At the heart of this site is a tyrosine, which sits on a strand close to a phenylalanine and just ahead of a loop rich in small polar residues. It belongs to our target, a DUF1735 domain-containing protein from Bacteroidaceae, and our binder is a nanobody. Every structure and binding outcome here comes from computation, and none has been measured.

The target sequence: MKNFKVITYIILMIAFSFSFSSCEKHDDIHYHSDCDIISIMVRANSPEDGTTYDGVISENGNITFELPAKVKLSELYITANLPVAAFAYPSLTGAKDLSTPFKLTIVAGDGTQKEYTLIAKHPNN

The starting nanobody, numbered sequentially and not by an antibody scheme: EVQLVESGGGLVQTGDSLRLSCAASGSLTSKYTMAWFRQAPGKQRELVARVDDDGDIGYADFAKVRFTISRDTAKQTVYLQMSSLRPEDTAVYYCAVLDDNRLYWGQGTQVTVSS

Here is the predicted structure of the unmutated complex.
């Protein structure tokens, strides 16, 4: 057990060194200004539904969800994985209506912001 | 036009408490988020706490135990109760409001915590 802790520290130090060498020489690798959504998904029936539908994030900030025809687009539950200290506006809590494009702003920890447009559709249309 | 005025800053000692207030003037929609940020000398501005447009509250890790955010929607005012203050809490504290996808900032209030 003592040897595992020493090995773990060495691995973390090596990983840190590689990450530092790969980054531009900034103290905070820009995660305080990071507004990039890491992943985002919706659920149809409840916030705890086991079935999830992933959003495809385009370079222009459009996020597309392709949902089965039986899924109602007006009552979706959104979950987003965001950078540290970033938050969403409006709040993603509760059911959201994506029957028309939904504007989502991500505010980074330093107050930088980025707009996204969430678009839900049925593939047969 | 929305304008934000912070108040309640000052010079205090380690261990003291302080309550910040921020009042928004002007017309806000019914769906606005209020937040506190802070900026210490030589550091980037950082989120302290927010109260979302639906009333949900979030804190930065450093603030979770010692700080409490609250909102009076009738007065369009957000508060930050800070307890057990430490010298590293020394910063300019900024109020922010997000409304209709626009971000508004106050001028800031200085909090200085002496040893």

At the start, the binder's CDR1 and CDR3 meet that tyrosine, Y89, and CDR3 also reaches the target's T105 and Q113. CDR2 lies against the target's F87 and its loop residues P90, S91 and T93. Framework residues F37, R45, L47 and W105 cover a second target loop, G109 to G111. Every mutation is in the binder, and each mutant is built on and compared with the best design so far, the incumbent.

## Mutant 1

After R50→K/D56→P, the binder is predicted to hold the target far more loosely than the starting design does. In CDR2, R50 normally rests against the target's F87 and D56 hydrogen-bonds to its T93, but the mutant finds no reliable pose. Lysine lacks arginine's flat guanidinium group, and proline cannot make aspartate's bond. Either loss could be responsible.

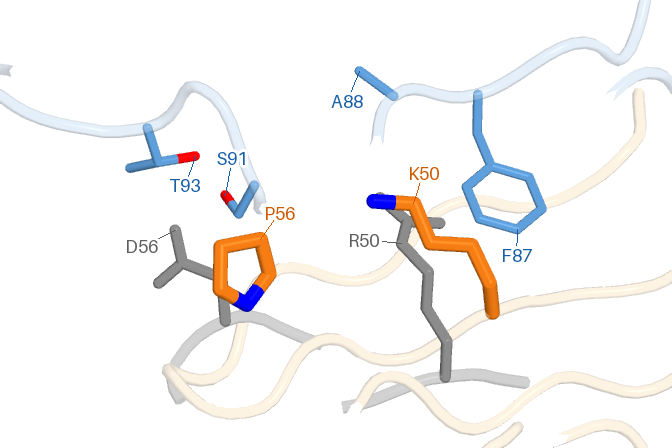
R50→K/D56→P near the target's F87, S91 and T93, with old side chains gray, new ones orange and target residues blue. Only one of the repeated predictions is pictured each time, with dashes for its possible hydrogen bonds; the description keeps to bonds found in a majority of the models.

## Mutant 2

If I had to sum up the prediction for L103→V in a word, it would be worse. This CDR3 position touches the target's Q113 with either side chain. Nearby, though, the binder's N101 loses its packing on Y89 and its hydrogen bond to T105. New contacts with the target's Y89, F87 and K103 apparently do not make up the loss.

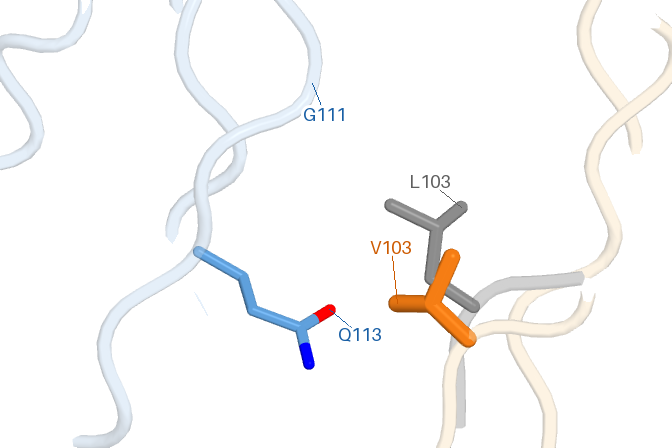
L103→V beside the target's G111 and Q113.

## Mutant 3

The predicted interface for L98→V is likely better than the incumbent's. In CDR3, leucine touches only the target's Y89, while valine packs against both F87 and Y89. The binder's N101 also gains a contact with the target's K103. The compact, branched side chain seems to fit the two rings better, and V98 is carried forward.

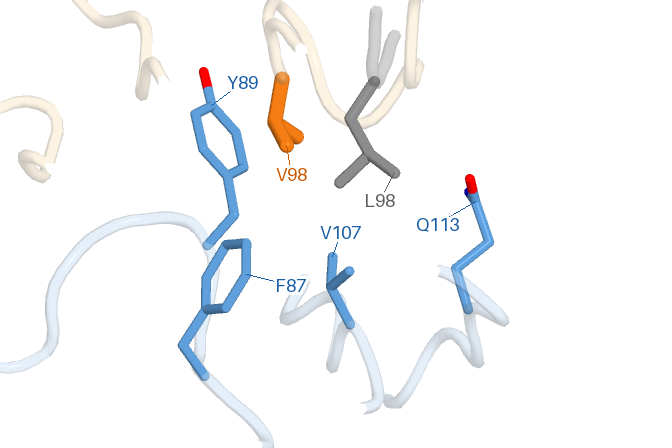
L98→V with the target's F87, Y89, V107 and Q113.

## Mutant 4

The thing to know about R50→M is that it greatly weakens the predicted interaction. Arginine's contact with the target's F87 is at stake again, and no convincing pose emerges. This time the mutation stands alone. Methionine is long and hydrophobic, so I infer that the position needs more than that, perhaps a flat, charged group to lay against the ring.

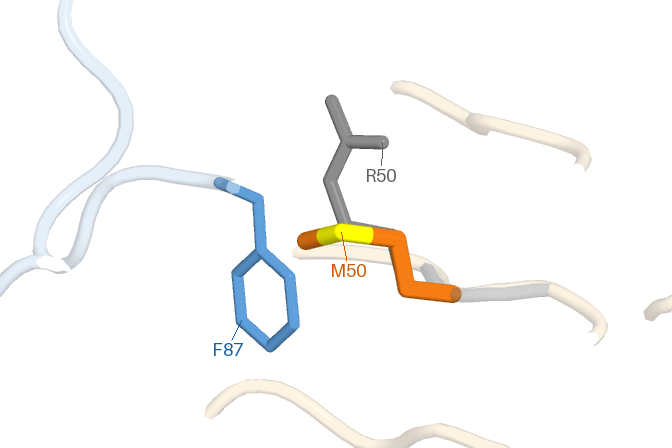
R50→M, laid onto the earlier design's pose, beside the target's F87.

## Mutant 5

With L103→V, now on top of V98, the binder is again expected to hold on more loosely than the incumbent. Valine still touches the target's Q113, and the contacts show no change that explains the drop. The same swap that helps at position 98 has been unfavorable here in two backgrounds.

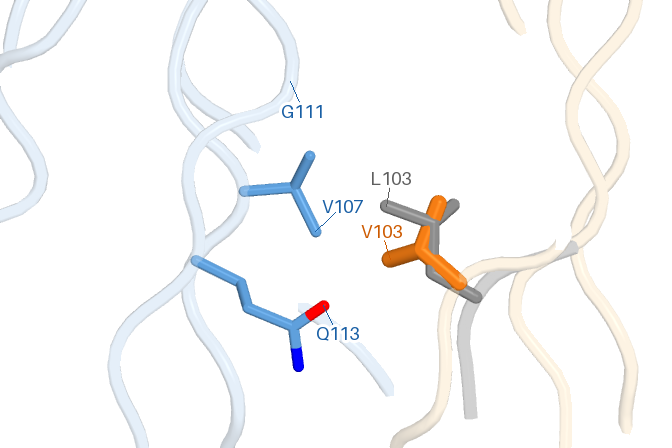
L103→V near the target's V107, G111 and Q113.

## Mutant 6

My summary of the prediction for N101→T/L103→N is much worse. In the incumbent, N101 packs against the target's Y89 and K103 and hydrogen-bonds to its T105, while the binder's L103 lies on Q113. The mutant has no dependable pose. Making the leucine polar may remove useful packing, but we cannot separate that from the threonine's effect.

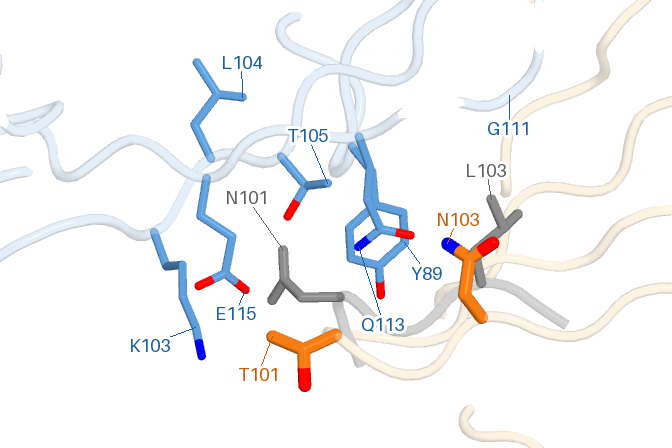
N101→T/L103→N, laid onto the earlier design's pose, with the target's Y89, K103, T105 and Q113.

## Mutant 7

For D54→V/D100→N, the computed interface likely improves on the incumbent's. In CDR2, position 54 trades a hydrogen bond to the target's S91 for packing on T93. In CDR3, position 100 keeps its backbone bond to the target's Y89.

Around them, the binder's T33 gains contact with F87, D99 bonds to Y89 and N101 packs on T105. Meanwhile K31 loses its bond to Y89, and D53 lets go of P90 and the S91 backbone. Valine may suit threonine's methyl group, and shedding two negative charges may help, but neither mutation can take sole credit. Both are carried forward.

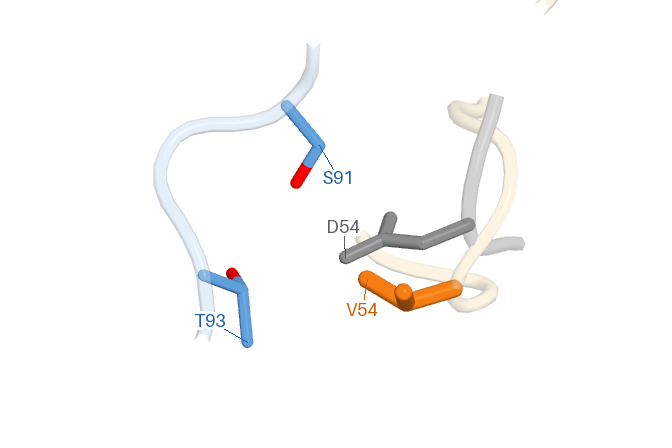
D54→V beside the target's S91 and T93.

## Mutant 8

What D53→W/R102→H does, in the model, is weaken the interaction severely. D53 only grazes the target's S91, whereas tryptophan spreads over Y89, P90 and S91. At 102, a faint contact with the target's Q113 disappears. The binder's K31 regains its bond to Y89, but the bonds from D56 to T93 and from D99 to Y89 are lost. The bulky ring may be gaining contact at its neighbors' expense, though the histidine could contribute too.

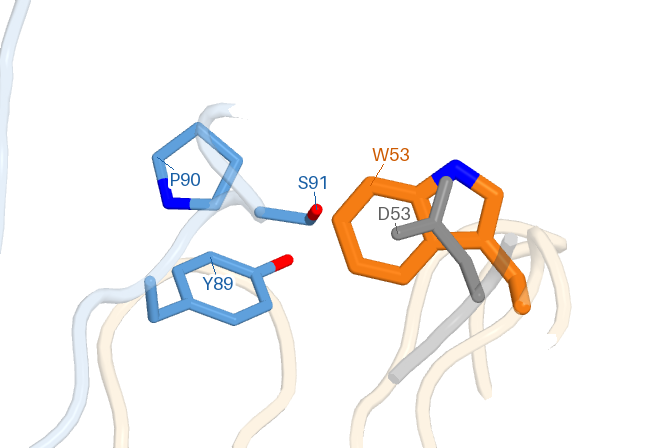
D53→W with the target's Y89, P90 and S91.

## Mutant 9

After D53→V, the predicted grip is looser than the incumbent's. Valine makes no lasting contact with the target, although the binder's K31 now touches P90 and V98 touches V107. Since the aspartate hardly reaches S91 in the incumbent, the contacts explain little. A small polar residue may simply suit this part of CDR2 better.

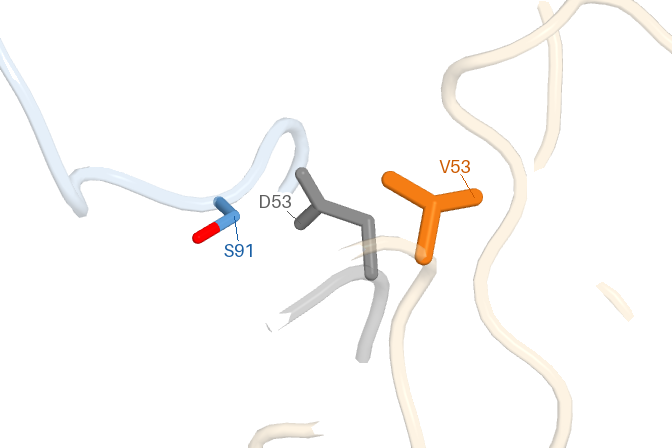
D53→V near the target's S91.

## Mutant 10

In a word, the forecast for N101→G is neutral. Asparagine packs on the target's Y89, K103 and T105 and hydrogen-bonds to T105. Glycine gives all that up and makes a backbone bond to the target's Q113, which may compensate. So a side chain with many contacts can still be dispensable. The incumbent stays, with N101.

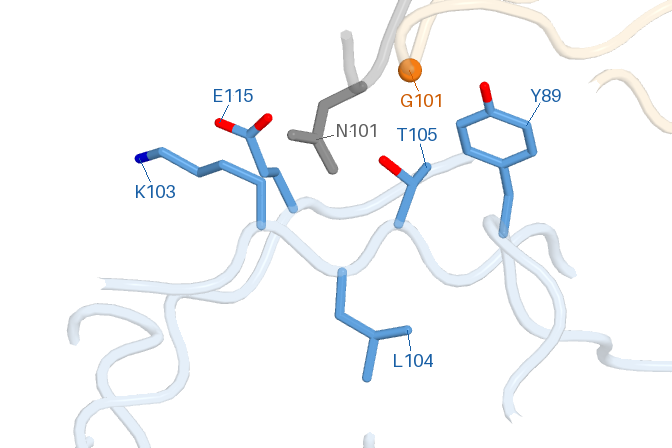
N101→G with the target's Y89, K103 and T105.

## Mutant 11

The modelled interface for T29→S/K31→F/V54→D is likely worse than the incumbent's. In CDR1, position 29 still only brushes the target's Y89, and position 31 swaps packing on that ring for a backbone bond. The restored D54 bonds to the target's S91 and T93, and D53 recovers its bond to the S91 backbone. But the binder's D52 loses its hold on S91, and T33 leaves F87. The aspartates may compete for one serine, though the CDR1 mutations cloud that reading.

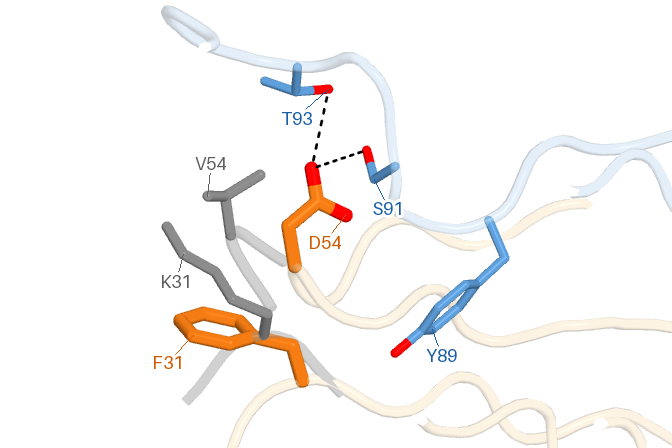
K31→F/V54→D with the target's Y89, S91 and T93.

## Mutant 12

The point about D52→F/D53→A is that it sharply weakens predicted binding. In the incumbent, D52 both packs on and hydrogen-bonds to the target's S91, with D53 just in reach of it. The mutant settles into no trustworthy pose. Neither new side chain can bond to a serine, and phenylalanine may also crowd the loop.

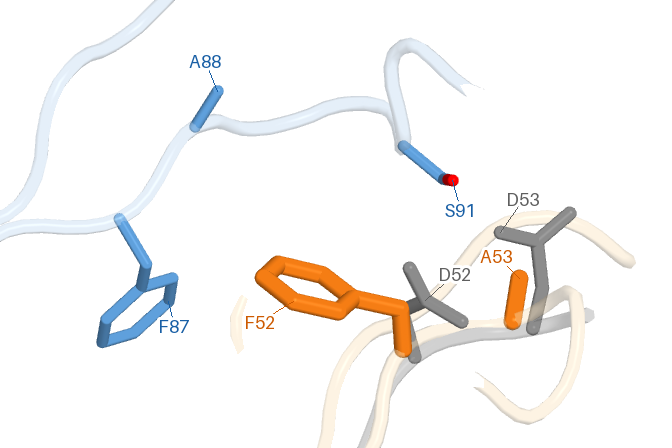
D52→F/D53→A, laid onto the earlier design's pose, near the target's F87, A88 and S91.

## Mutant 13

With D56→W, the binder is computed to hold the target less tightly than the incumbent does. The hydrogen bond to the target's T93 goes, and tryptophan finds no stable contact to replace it. This single mutation suggests that a short hydrogen-bond acceptor is useful opposite that threonine.

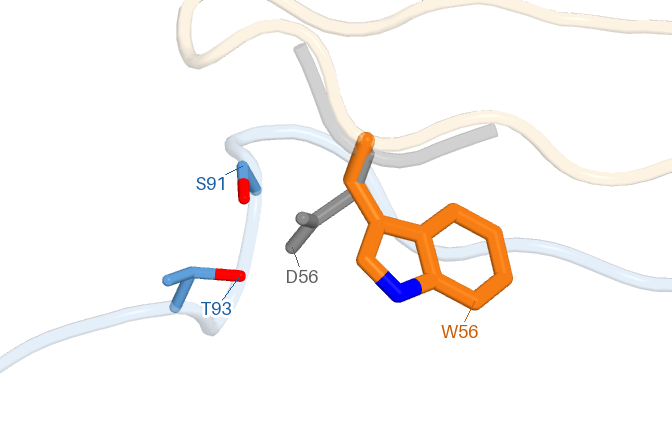
D56→W near the target's S91 and T93.

## Mutant 14

Summing up L103→R, the prediction is far worse. The incumbent's leucine packs on the target's G111 and Q113, and with arginine there is no credible pose. A long, charged side chain probably fits poorly where leucine lies close against the target's backbone.

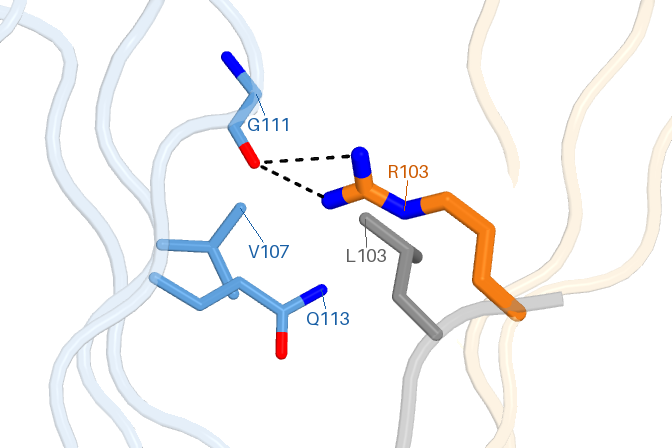
L103→R with the target's V107, G111 and Q113.

## Mutant 15

The predicted interface for I57→L/D99→Y/N101→H likely beats the incumbent's. Position 57, in CDR2, has no persistent target contact before or after. Position 99 gives up its hydrogen bond to the target's Y89 and now just skims it. H101 keeps asparagine's packing on the target's Y89 and K103 and its bond to T105, and adds a backbone bond to Q113.

The binder's K31 also recovers its bond to Y89, and D53 returns to P90 and the S91 backbone. Histidine offers both a ring and polar nitrogens, which plausibly suits this mixed surface, but the gain belongs to the trio. All three are carried forward.

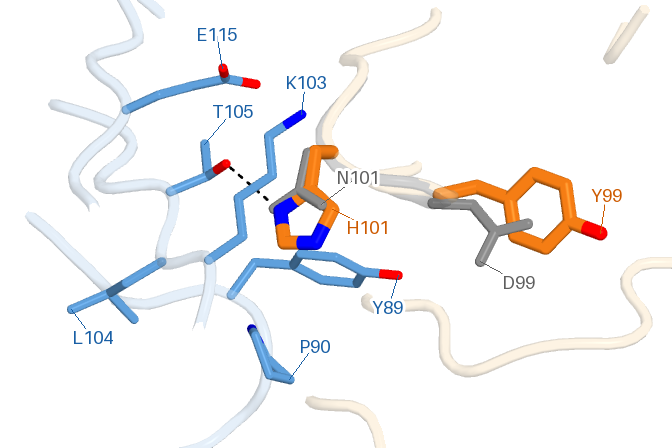
D99→Y/N101→H, with the old binder laid onto the new pose, near the target's Y89, K103 and T105.

## Mutant 16

What matters about N100→Q/H101→F/L103→Y is that it greatly weakens the modelled interaction. These CDR3 positions supply backbone bonds to the target's Y89 and Q113, the bond to T105 and packing on G111. No reliable pose survives. All three side chains grow, so crowding is plausible, and phenylalanine also lacks histidine's polar atoms.

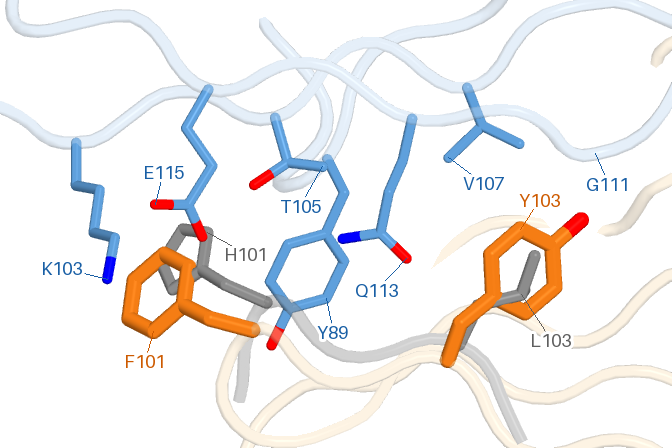
H101→F/L103→Y, laid onto the earlier design's pose, with the target's Y89, T105, G111 and Q113.

## Mutant 17

After T33→F/H101→E, the expected hold is far looser than the incumbent's. In CDR1, T33 touches only the target's F87, while phenylalanine reaches everything from F87 to S91. The pose shifts, and the binder's D53, V54 and V98 lose their packing on S91, T93 and F87, respectively. E101 forms a salt bridge with the target's K103, but sits near the like-charged E115 and loses histidine's hydrogen bonds. Both wedging and repulsion could be at work.

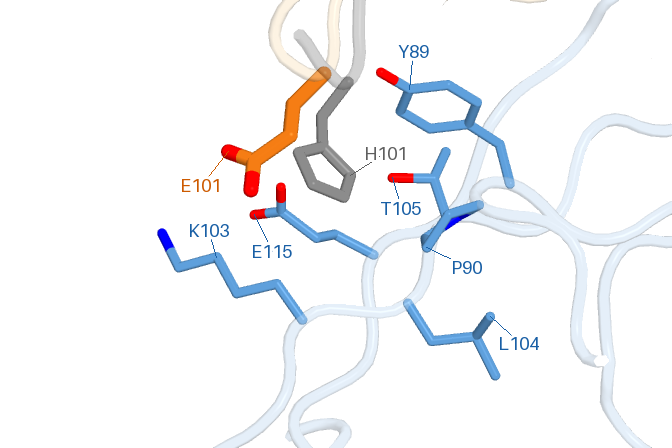
H101→E with the target's Y89, K103, T105 and E115.

## Mutant 18

My short verdict on T33→G/V98→I/H101→L, as predicted, is much worse. Glycine gives up the target's F87 and scarcely meets Y89, while I98 still touches both rings. L101 packs on the target's Y89, K103 and L104, and bonds to T105 and Q113 through backbone. In CDR2, D53 gains contact with Y89, but D52 and V54 lose their packing on S91 and T93. The binder's K31 is no longer close to the target's like-charged K96, yet that does not rescue the mutant. Lost packing may be the cost, with no single mutation isolated.

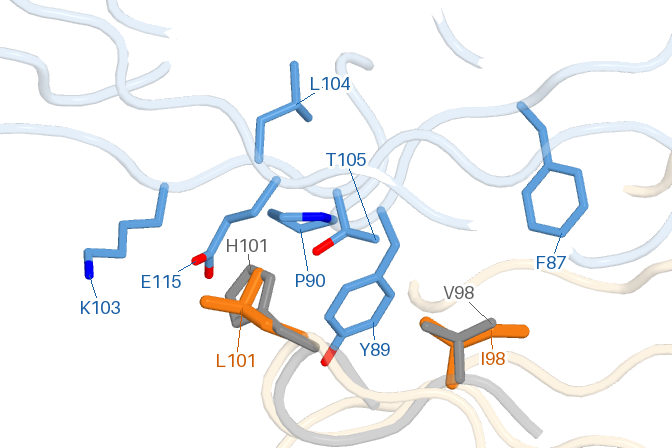
V98→I/H101→L with the target's F87, Y89, K103, L104 and T105.

## Mutant 19

For Y32→F/Y99→P/L103→W, the computed interface is likely far worse than the incumbent's. The binder's two tyrosines only lightly touch the target's Y89, while L103 packs on G111 and makes a backbone bond to Q113. The mutant yields no convincing pose. Proline may distort CDR3 and tryptophan may be too large, but the three effects cannot be separated.

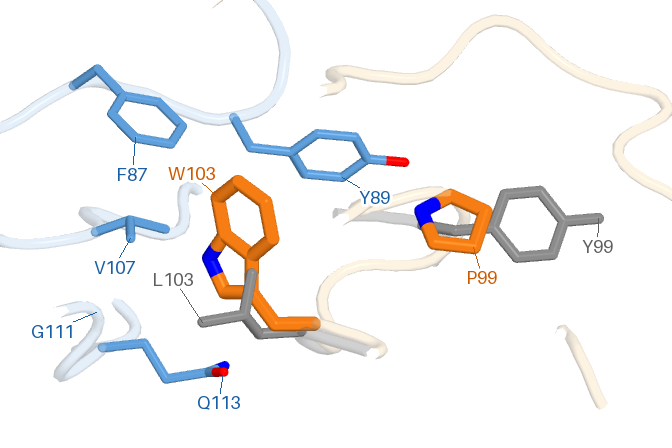
Y99→P/L103→W, laid onto the earlier design's pose, near the target's Y89, G111 and Q113.

## What this target wants

The best design is mutant 15, which carries D54→V/I57→L/L98→V/D99→Y/D100→N/N101→H. It is predicted to bind far better than the start, with a confidently modelled interface.

Its sequence: EVQLVESGGGLVQTGDSLRLSCAASGSLTSKYTMAWFRQAPGKQRELVARVDDVGDLGYADFAKVRFTISRDTAKQTVYLQMSSLRPEDTAVYYCAVVYNHRLYWGQGTQVTVSS

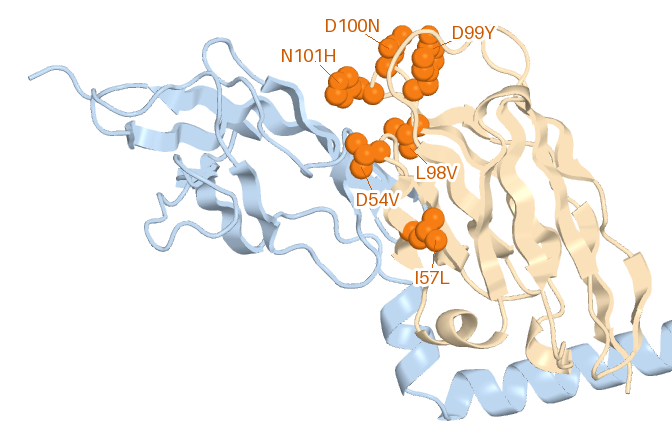
The final complex, with the target pale blue, the binder pale orange and the side chains that differ from the start as orange spheres.

The predictions favor a close fit around the target's F87 and Y89. Valine at binder position 98 touches both rings and is the one improvement shown in isolation. T33 and R50 rest on F87, and the arginine is worth keeping. K31 and N100 hold Y89 through backbone bonds.

Opposite the target's P90, S91 and T93, they favor short hydrogen-bonding side chains, with aspartates at binder positions 52, 53 and 56. Valine at 54 fits among them, though its benefit appears only in combination.

Toward the target's T105 and Q113, histidine serves at binder position 101, and glycine matches asparagine there. Position 103 prefers leucine, since every mutant replacing it fares worse. The framework's F37, L47 and W105 cover the target's G109 to G111, and K43, Q44 and E46 meet the target's helical Y31, though mutations test none of these.

The predictions argue against large aromatics at binder positions 33, 52, 53 and 56, against arginine or valine at 103, and tentatively against an acid near the target's E115. Above all, they favor added contact only when the surrounding packing and hydrogen bonds hold up as a whole.